# A nanobody against a Tol-Pal-associated acyl-CoA thioesterase

The target was the Tol-Pal system-associated acyl-CoA thioesterase of Pseudomonadota, and the binder was a 116-residue nanobody. All structures and binding effects described here were computed, not observed.

Target sequence: MKGESIFRVYYEDTDAGGIVYHANYLRFMERGRAEWLRSLGLDQNILKTDYSILFVVVKSEIYYKSPARLDDQIKVFTEVKQLKRASVIFAQRIENSLVELCMANNVVACVDSKSLVPKRIPDQLLGIFTNGD

Starting nanobody: EVQLVESGGGLVQAGGSLGLSCSASGLIFSRRSMGWYRQAPGKQREFVARILVNGIPLYADTVKGRFTISRDNAKNTVYLQMNSLKPEDTAVYYCSSYELDGDPYWGQGTLVTVSS

Structure prediction before any mutation:
């Protein structure tokens, strides 16, 4: 699985110095995963209603390389690093037009939508993580 | 305006087969996942099958192995082939389209009756 999403950095994304506040890279990465899911015609609501599951982040390991600035156009790249029984490890990175800005491994767990207890990813959904589309 | 029109419903004996279709207009069909849901009398509408934009099918556990969803983007049509039908499959079957910015669109439904 691979995905690409494009965002513009706005004032709300930056601190007083005009660079993206470090925690907001995780927000851009979440948007990247969500937009990839939407491109298939799915979202968390459909997964909740049709399969009684949610995907929730349980760990993020992020490395900051260069700052993004106000008005930058940034690209979020998303790919599956590892598919497990009840979780997915996403390798994500963010670039502007010039350089890589950050990279992360984001661990996302499949949980029951009501109890939030870990749950096996339904077999039918595994294909969405292994296809590169 | 968006229109979803189901067809192919009818009366069929248990163990039999029936093919449903849903024609879509007023939307960019190839950019939508399409779903089939059903509602038996006195029950809530339930998920049956969905076909994603990339063609991956998803099924409810109760129909897996018996039903097949497919799509023809050139004809703006989604299909549900129902095999090994059981009386508990009796319901009104609804076609539905995924929408990013609102509630899904729904067809008017087609009745499937499975007699024992």
């Amino acid at each position: 699985m691979k995905g690409e999403s494009i965002f513009r950095v706005y004032y709300e994304d930056t601190d007083a110095g005009g660079i993206v506040y470090h925690a907001n890279y995780l927000r851009f990465m979440e948007r990247g995963r969500a937009e990839w899911l939407r491109s298939l015609g799915l979202d968390q609501n459909i997964l909740k209603t049709d399969y009684s599951i949610l995907f929730v982040v349980v760990k993020s390991e992020i490395y900051y390389k260069s700052p993004a600035r106000l008005d930058d156009q940034i690209k979020v790249f998303t790919e599956v690093k590892q598919l497990k029984r009840a979780s997915v490890i996403f390798a994500q990175r963010i670039e502007n037009s010039l350089v890589e800005l950050c990279m992360a491994n984001n661990v996302v767990a499949c949980v029951d939508s009501k109890s939030l207890v870990p749950k096996r990813i339904p077999d039918q959904l595994l294909g969405i993580f292994t296809n590169g589309d | 305006e968006v229109q979803l029109v189901e067809s192919g419903g009818g009366l069929v004996q248990a163990g039999g087969s029936l093919g449903l279709s849903c024609s879509a207009s007023g939307l960019i069909f190839s950019r939508r996942s399409m779903g089939w849901y059903r509602q038996a009398p006195g029950k809530q509408r339930e998920f049956v099958a969905r076909i994603l934009v990339n063609g991956i099918p998803l099924y409810a556990d109760t129909v897996k192995g018996r039903f097949t969803i497919s799509r023809d983007n050139a004809k703006n049509t989604v299909y549900l082939q129902m095999n090994s039908l059981k009386p508990e499959d009796t319901a009104v079957y609804y076609c539905s389209s995924y929408e990013l910015d609102g509630d899904p669109y729904w067809g008017q439904g087609t009745l499937v009756t499975v007699s024992s």

Numbering runs sequentially along each chain and follows no antibody scheme. The target's site comprised helical residues R38, L40, N45, I46, T49, D50, Y51, Q124 and I128, together with loop residues G41, L42 and D43. It mixed hydrophobic side chains with two acidic groups and one basic group.

The starting nanobody met this surface with CDR1, CDR2, CDR3 and two framework residues: Y37 hydrogen-bonded to target D50, and F47 lay against target D50 and Y51. Each round edited the running best, initially this design, and was compared with it.

## Round 1: S33Y/P57T/L58S

Binder S33, in CDR1, hydrogen-bonded to the backbone of target G41. In CDR2, P57 grazed target Q124, while L58 rested against target Y51, Q124 and L125.

Predicted affinity fell sharply, and the variant could not be placed reliably on the target. Tyrosine may have crowded the loop, or serine may have left the leucine's hydrophobic patch uncovered.

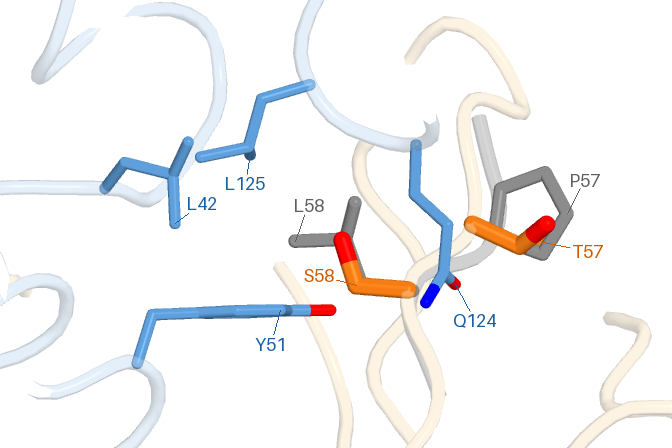
L58S and P57T near target Y51, Q124 and L125, with the variant laid onto the earlier pose; old side chains are gray, new ones orange and target residues blue. Each close-up shows one of several predicted models, with close polar atoms joined by dashes; the text goes by what most predictions agree on, which may be fewer bonds.

## Round 2: R32Y/Y59F/D101G

Binder R32 (CDR1) and D101 (CDR3) had no persistent target contacts. Y59 (CDR2) used its backbone to hydrogen-bond to target Y51 and Q124.

The variant was a much poorer predicted binder, with an uncertain binding mode. None of the edits removed a side chain's bond to the target, so the contacts did not explain the loss.

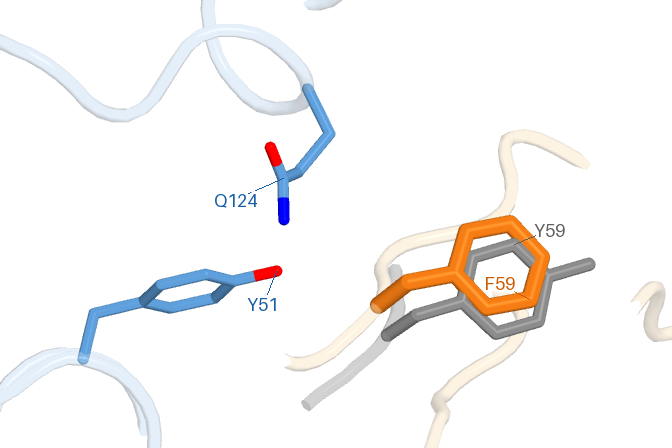
Y59F beside target Y51 and Q124.

## Round 3: Y59F/D101G

Two of those edits recurred, with binder R32 left in place. Y59 had bonded through its backbone to target Y51 and Q124, and D101 had no lasting partner.

Predicted affinity fell, and the placement was again unreliable. The drop was milder than in round 2, suggesting that R32Y had added a cost of its own.

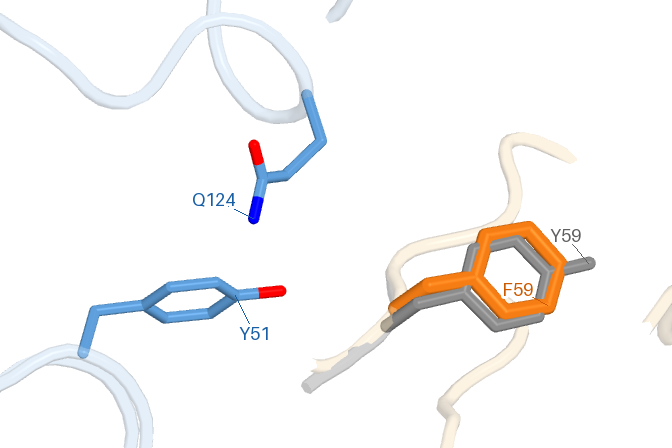
Y59F with target Y51 and Q124.

## Round 4: R50F/P57L/Y98R

Binder R50 (CDR2) formed a salt bridge with target D50 and leaned on I46, while binder P57 brushed target Q124. Y98 (CDR3) covered target G41, L42, D43 and I46 and hydrogen-bonded to D43.

Predicted affinity dropped steeply, and no dependable complex emerged. Phenylalanine cannot pair with a carboxylate, and arginine lacks tyrosine's ring, so two well-matched contacts were probably disturbed at once.

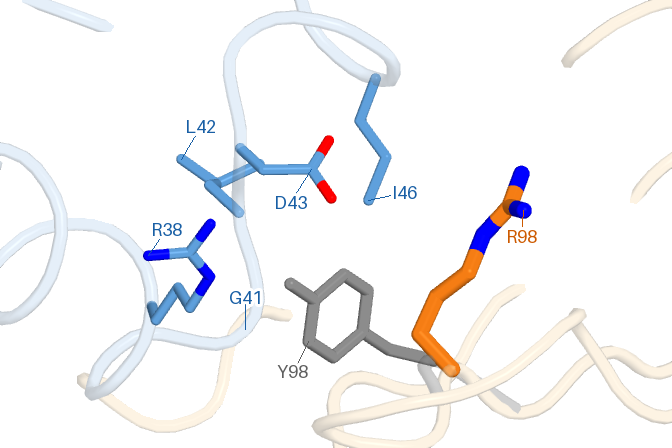
Y98R near target G41, L42, D43 and I46, with the variant laid onto the earlier pose.

## Round 5: S33Q/Y98F

Both original binder residues met the target loop, S33 bonding to the G41 backbone and Y98 to D43.

This was a far poorer predicted binder, and its position was unresolved. Phenylalanine kept the ring but lacked the hydroxyl, while glutamine needed more room than serine. Either could have been responsible.

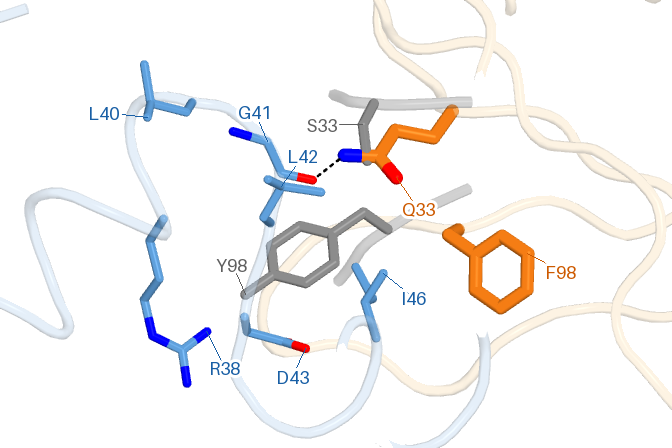
Y98F and S33Q around target G41, L42, D43 and I46.

## Round 6: R32N/Y98Q

Binder R32 had no regular partner, whereas Y98 spanned target G41 to D43 and I46.

Predicted affinity rose, and the variant became the running best. The nanobody settled into a different position, where N32 made no lasting contact and Q98 only skimmed target N45 and I46. Binder S33 lost its hold on target G41, and V53 lost its backbone bond to target L40. In exchange, binder N54 bonded to that L40 backbone, R50 pressed against target D50, and L100 reached target L42. The gain may have come from this reseating, since neither new side chain did much directly.

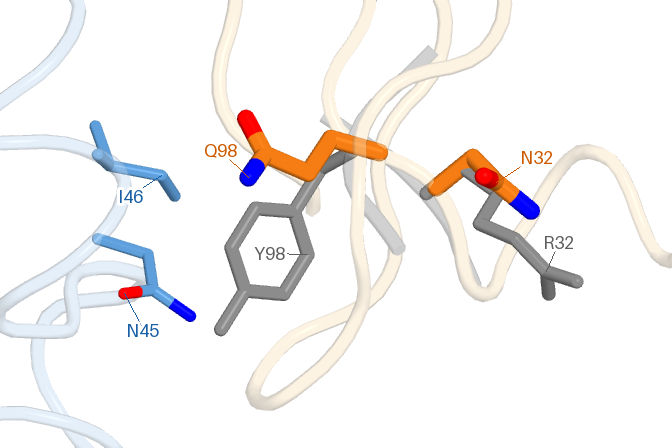
Y98Q and R32N with target N45 and I46, the old binder laid onto the new pose.

## Round 7: Y59F/Q98Y

In the new running best, the backbone of binder Y59 bonded to target Q124, and Q98 lightly touched target N45 and I46.

Predicted affinity fell a long way, leaving no trustworthy placement. The returning tyrosine may not have suited CDR3 as it then stood, but its effect could not be separated from that of Y59F.

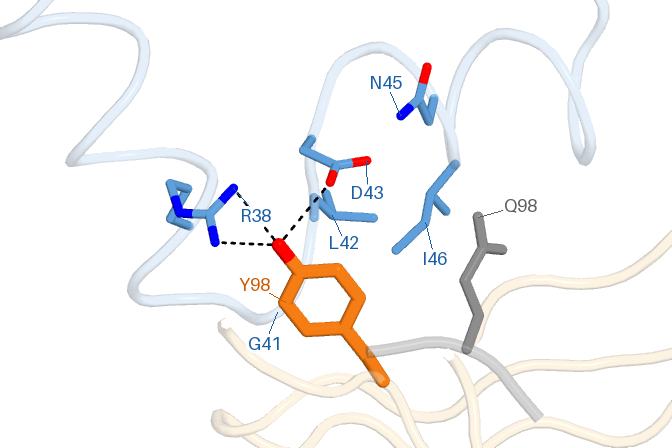
Q98Y near target D43, N45 and I46.

## Round 8: Y59F/D101G/G102N

Binder Y59 made its backbone bond to target Q124, and G102 (CDR3) grazed target N45. Since the reseating, binder D101 had formed a salt bridge with target R38 and a backbone bond to D43, which also put two negative charges close together.

The variant was a better predicted binder and was carried forward. F59 and G101 kept the backbone bonds, N102 still only brushed target N45, and binder L100 gained contact with target G41. Relieving repulsion from D43 plausibly outweighed losing the salt bridge, although no edit was isolated. Y59F/D101G had fared differently in round 3, where D101 had no such conflict to relieve.

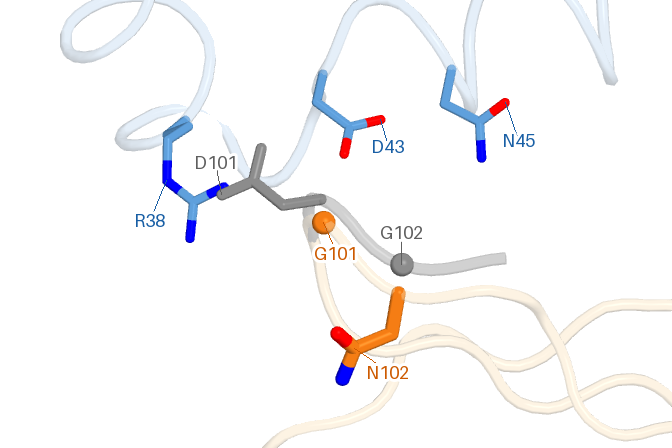
D101G and G102N beside target R38, D43 and N45.

## Round 9: N54S/Q98Y

Binder N54 (CDR2) by now made only glancing contact with target L40, as did Q98 with target N45 and I46.

Predicted affinity rose greatly, giving a new running best. S54 had no persistent contact, but Y98 hydrogen-bonded to target D43 and N45 and lay against D43 and I46. Binder Y37 lost contact with target T49, and R50 lost its close packing with target D50 while keeping the salt bridge.

Tyrosine offered both a ring and a polar tip to this mixed patch. The variant differed from that of round 7 only at binder positions 54, 101 and 102, so the ring's value apparently depended on one or more of them.

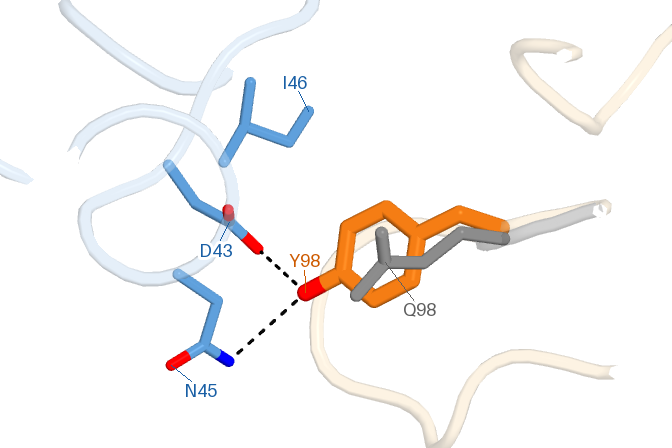
Q98Y against target D43, N45 and I46.

## Round 10: F59Y/Y98R/L100Q

Binder F59 held the backbone bond to target Q124, and Y98 engaged target D43, N45 and I46. L100 (CDR3) nestled against target R38, G41, L42 and D43.

The result was a much poorer predicted binder. Y59 kept its bond, R98 formed a salt bridge with target D43 and touched N45, and Q100 bonded to the backbones of target R38 and L42. However, binder G101 lost its bond to D43. The new polar interactions, which must compete with water, probably did not repay the lost packing.

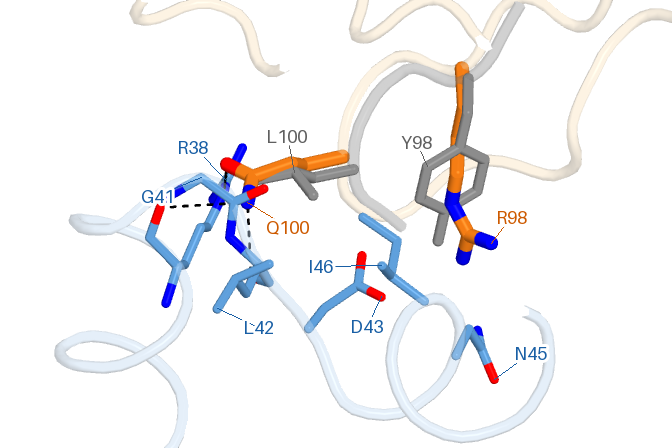
L100Q and Y98R among target R38, L42, D43 and N45.

## Round 11: I56L/F59L/L100M

Binder I56 (CDR2) rested on target I128, F59 bonded to target Q124, and L100 lay along target R38 and G41 to D43.

Predicted affinity fell. All three replacements kept their partners, but the bond from binder G101 to target D43 disappeared. Methionine's longer, unbranched chain may have displaced the neighboring backbone.

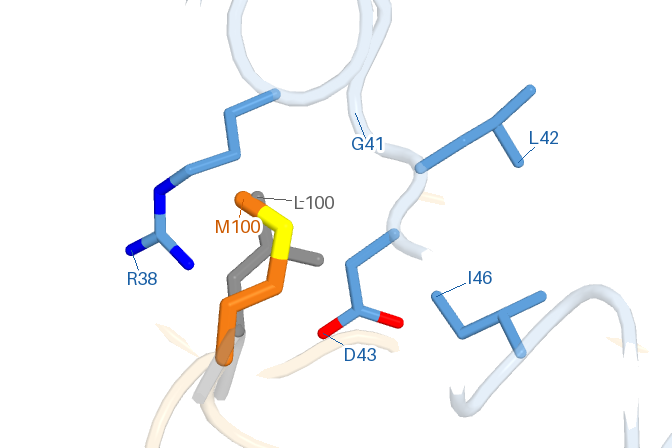
L100M against target R38, G41, L42 and D43.

## Round 12: R50N/G101K

Binder R50 paired with target D50 and lay on I46, while G101 made its backbone bond to target D43.

A large fall in predicted affinity followed, with no credible placement. Asparagine was too short and uncharged to stand in for arginine. Lysine may also have strained the loop or brought positive charge near target R38.

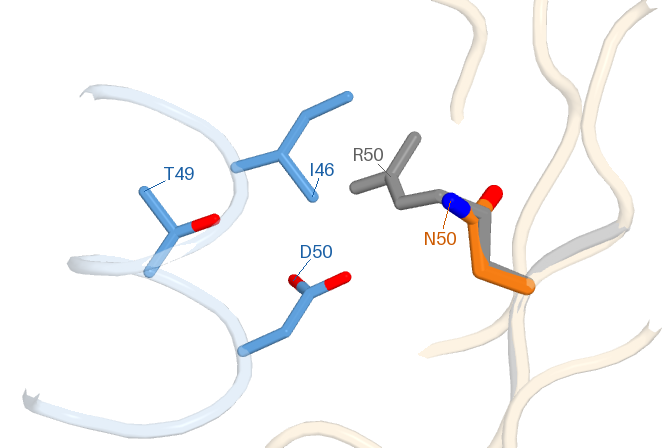
R50N near target I46, T49 and D50, with the variant laid onto the earlier pose.

## Round 13: Y98L/G101N

Both original binder residues hydrogen-bonded to target D43, and Y98 also reached target N45 and I46.

The variant was a far poorer predicted binder whose orientation remained unclear. Leucine could not supply tyrosine's side-chain hydrogen bonds, and asparagine may have restricted a backbone shape available to glycine.

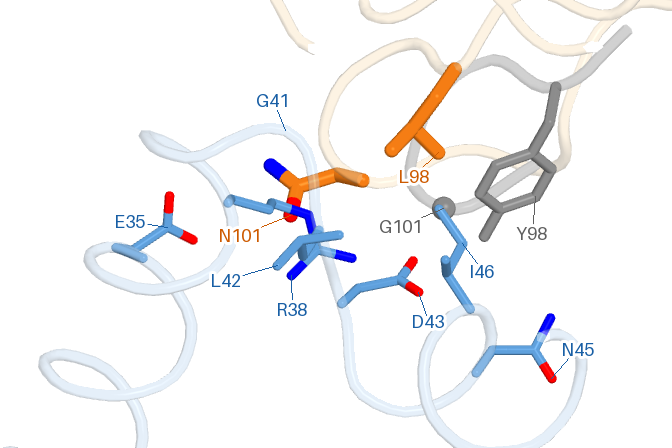
Y98L and G101N around target D43, N45 and I46.

## Round 14: L52Y/F59Y

Binder L52 (CDR2) met target L42, and the F59 backbone bonded to target Q124.

Predicted affinity fell heavily, and the complex could not be modelled with confidence. Tyrosine at 59 had supported the backbone bond before, so the likelier cause was forcing a large ring into a leucine-to-leucine contact.

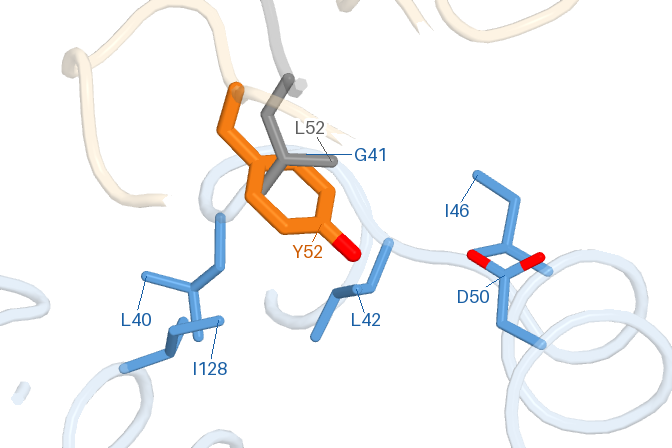
L52Y near target L40, L42 and I46.

## Round 15: S33K/R50Y/Y98V

Binder S33 just reached target I46, R50 formed the salt bridge with target D50, and Y98 bonded to target D43 and N45.

This variant was a much poorer predicted binder and had no well-defined position. The edits removed side-chain partners of both target aspartates, a probable cost that lysine at 33 did not appear to offset.

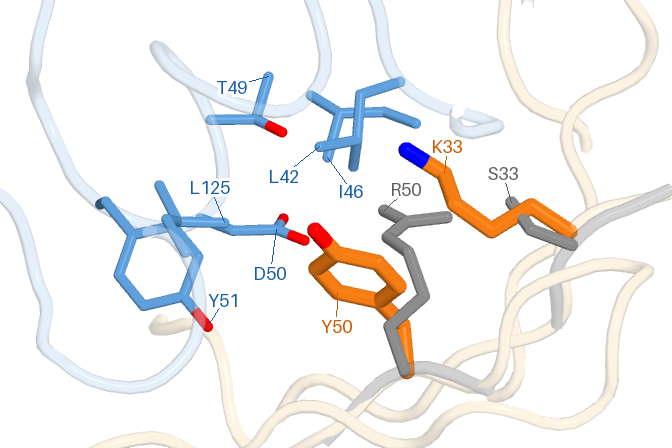
R50Y and S33K near target I46, T49 and D50, with the variant laid onto the earlier pose.

## Round 16: S33T/L58R

Binder S33 lightly touched target I46, and L58 sat against target Y51 and Q124.

Predicted affinity declined sharply, and the binding mode was uncertain. A long, charged arginine probably suited the leucine's niche badly, though threonine's extra methyl group could also have mattered.

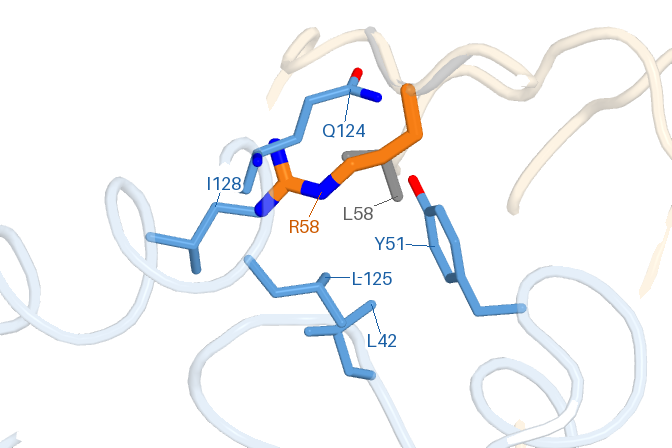
L58R near target Y51, Q124 and L125, with the variant laid onto the earlier pose.

## Round 17: R50P/L58V

Binder R50 engaged target I46 and D50, while L58 contacted target Y51 and Q124.

Predicted affinity was far lower, with no reliable fit. Proline removed the charge and may have distorted the strand, and valine had less reach than leucine.

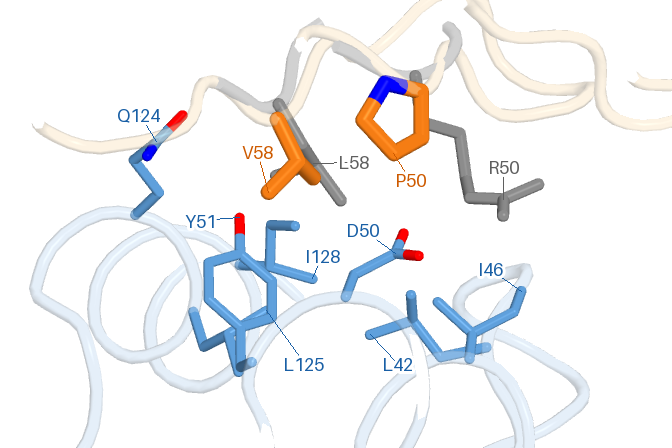
L58V and R50P near target I46, D50, Y51 and Q124, with the variant laid onto the earlier pose.

## Round 18: F59G/L100M

Binder F59 bonded through its backbone to target Q124, and L100 contacted target R38, G41, L42 and D43.

The variant was a poorer predicted binder. G59 and M100 kept those contacts, and binder F47 gained contact with target Y51. However, binder L58 lost target Q124, and G101 lost its bond to target D43. That bond had also vanished in rounds 10 and 11, hinting that leucine at 100 helped position it, although position 59 changed each time too.

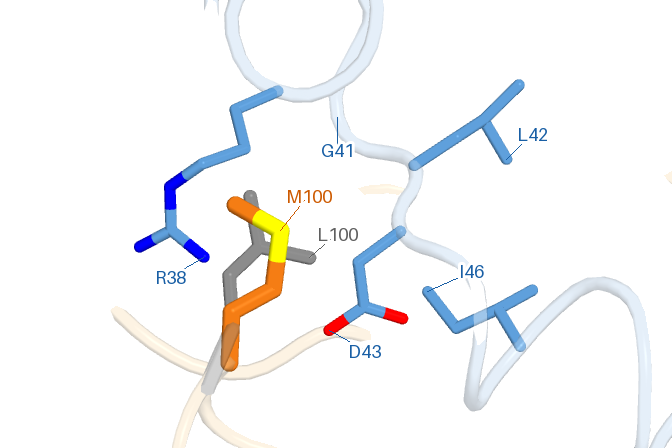
L100M beside target R38, G41, L42 and D43.

## The final design

The round 9 design was the best overall. It differed from the start by R32N/N54S/Y59F/D101G/G102N, with Y98 removed and later restored. It was a far better predicted binder than the starting nanobody, and its interface was modelled with confidence.

Final nanobody: EVQLVESGGGLVQAGGSLGLSCSASGLIFSRNSMGWYRQAPGKQREFVARILVSGIPLFADTVKGRFTISRDNAKNTVYLQMNSLKPEDTAVYYCSSYELGNDPYWGQGTLVTVSS

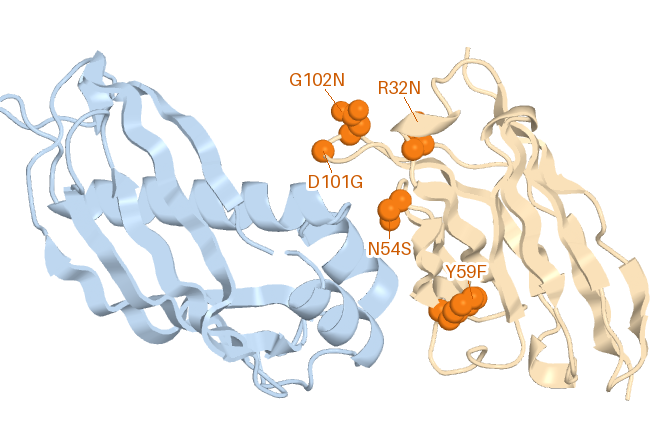
The whole final complex, with the target pale blue, the binder pale orange and side chains that differ from the start as orange spheres.

## What this target wants from a binder

The predictions favored a distinct treatment for each target aspartate. D50 took a salt bridge from binder R50 and a hydrogen bond from Y37, with F47 alongside. D43 was best served by neutral partners: binder Y98, which also reached target N45 and I46, and the backbone of G101, with leucine at 100 lying along the target loop.

Medium-sized aliphatic side chains suited the hydrophobic surface, with binder L52 on target L42, I56 on target I128, and L58 on target Y51 and Q124. Position 59 bonded through its backbone with every side chain that gave a defined complex, and the best design had phenylalanine there.

The predictions argued against replacing binder R50, enlarging S33 or L52, changing L58, placing negative charge beside target D43, or trading the packing of Y98 and L100 for polar bonds. These preferences were inferred from combined edits, and the same edit could fare very differently once its surroundings had changed.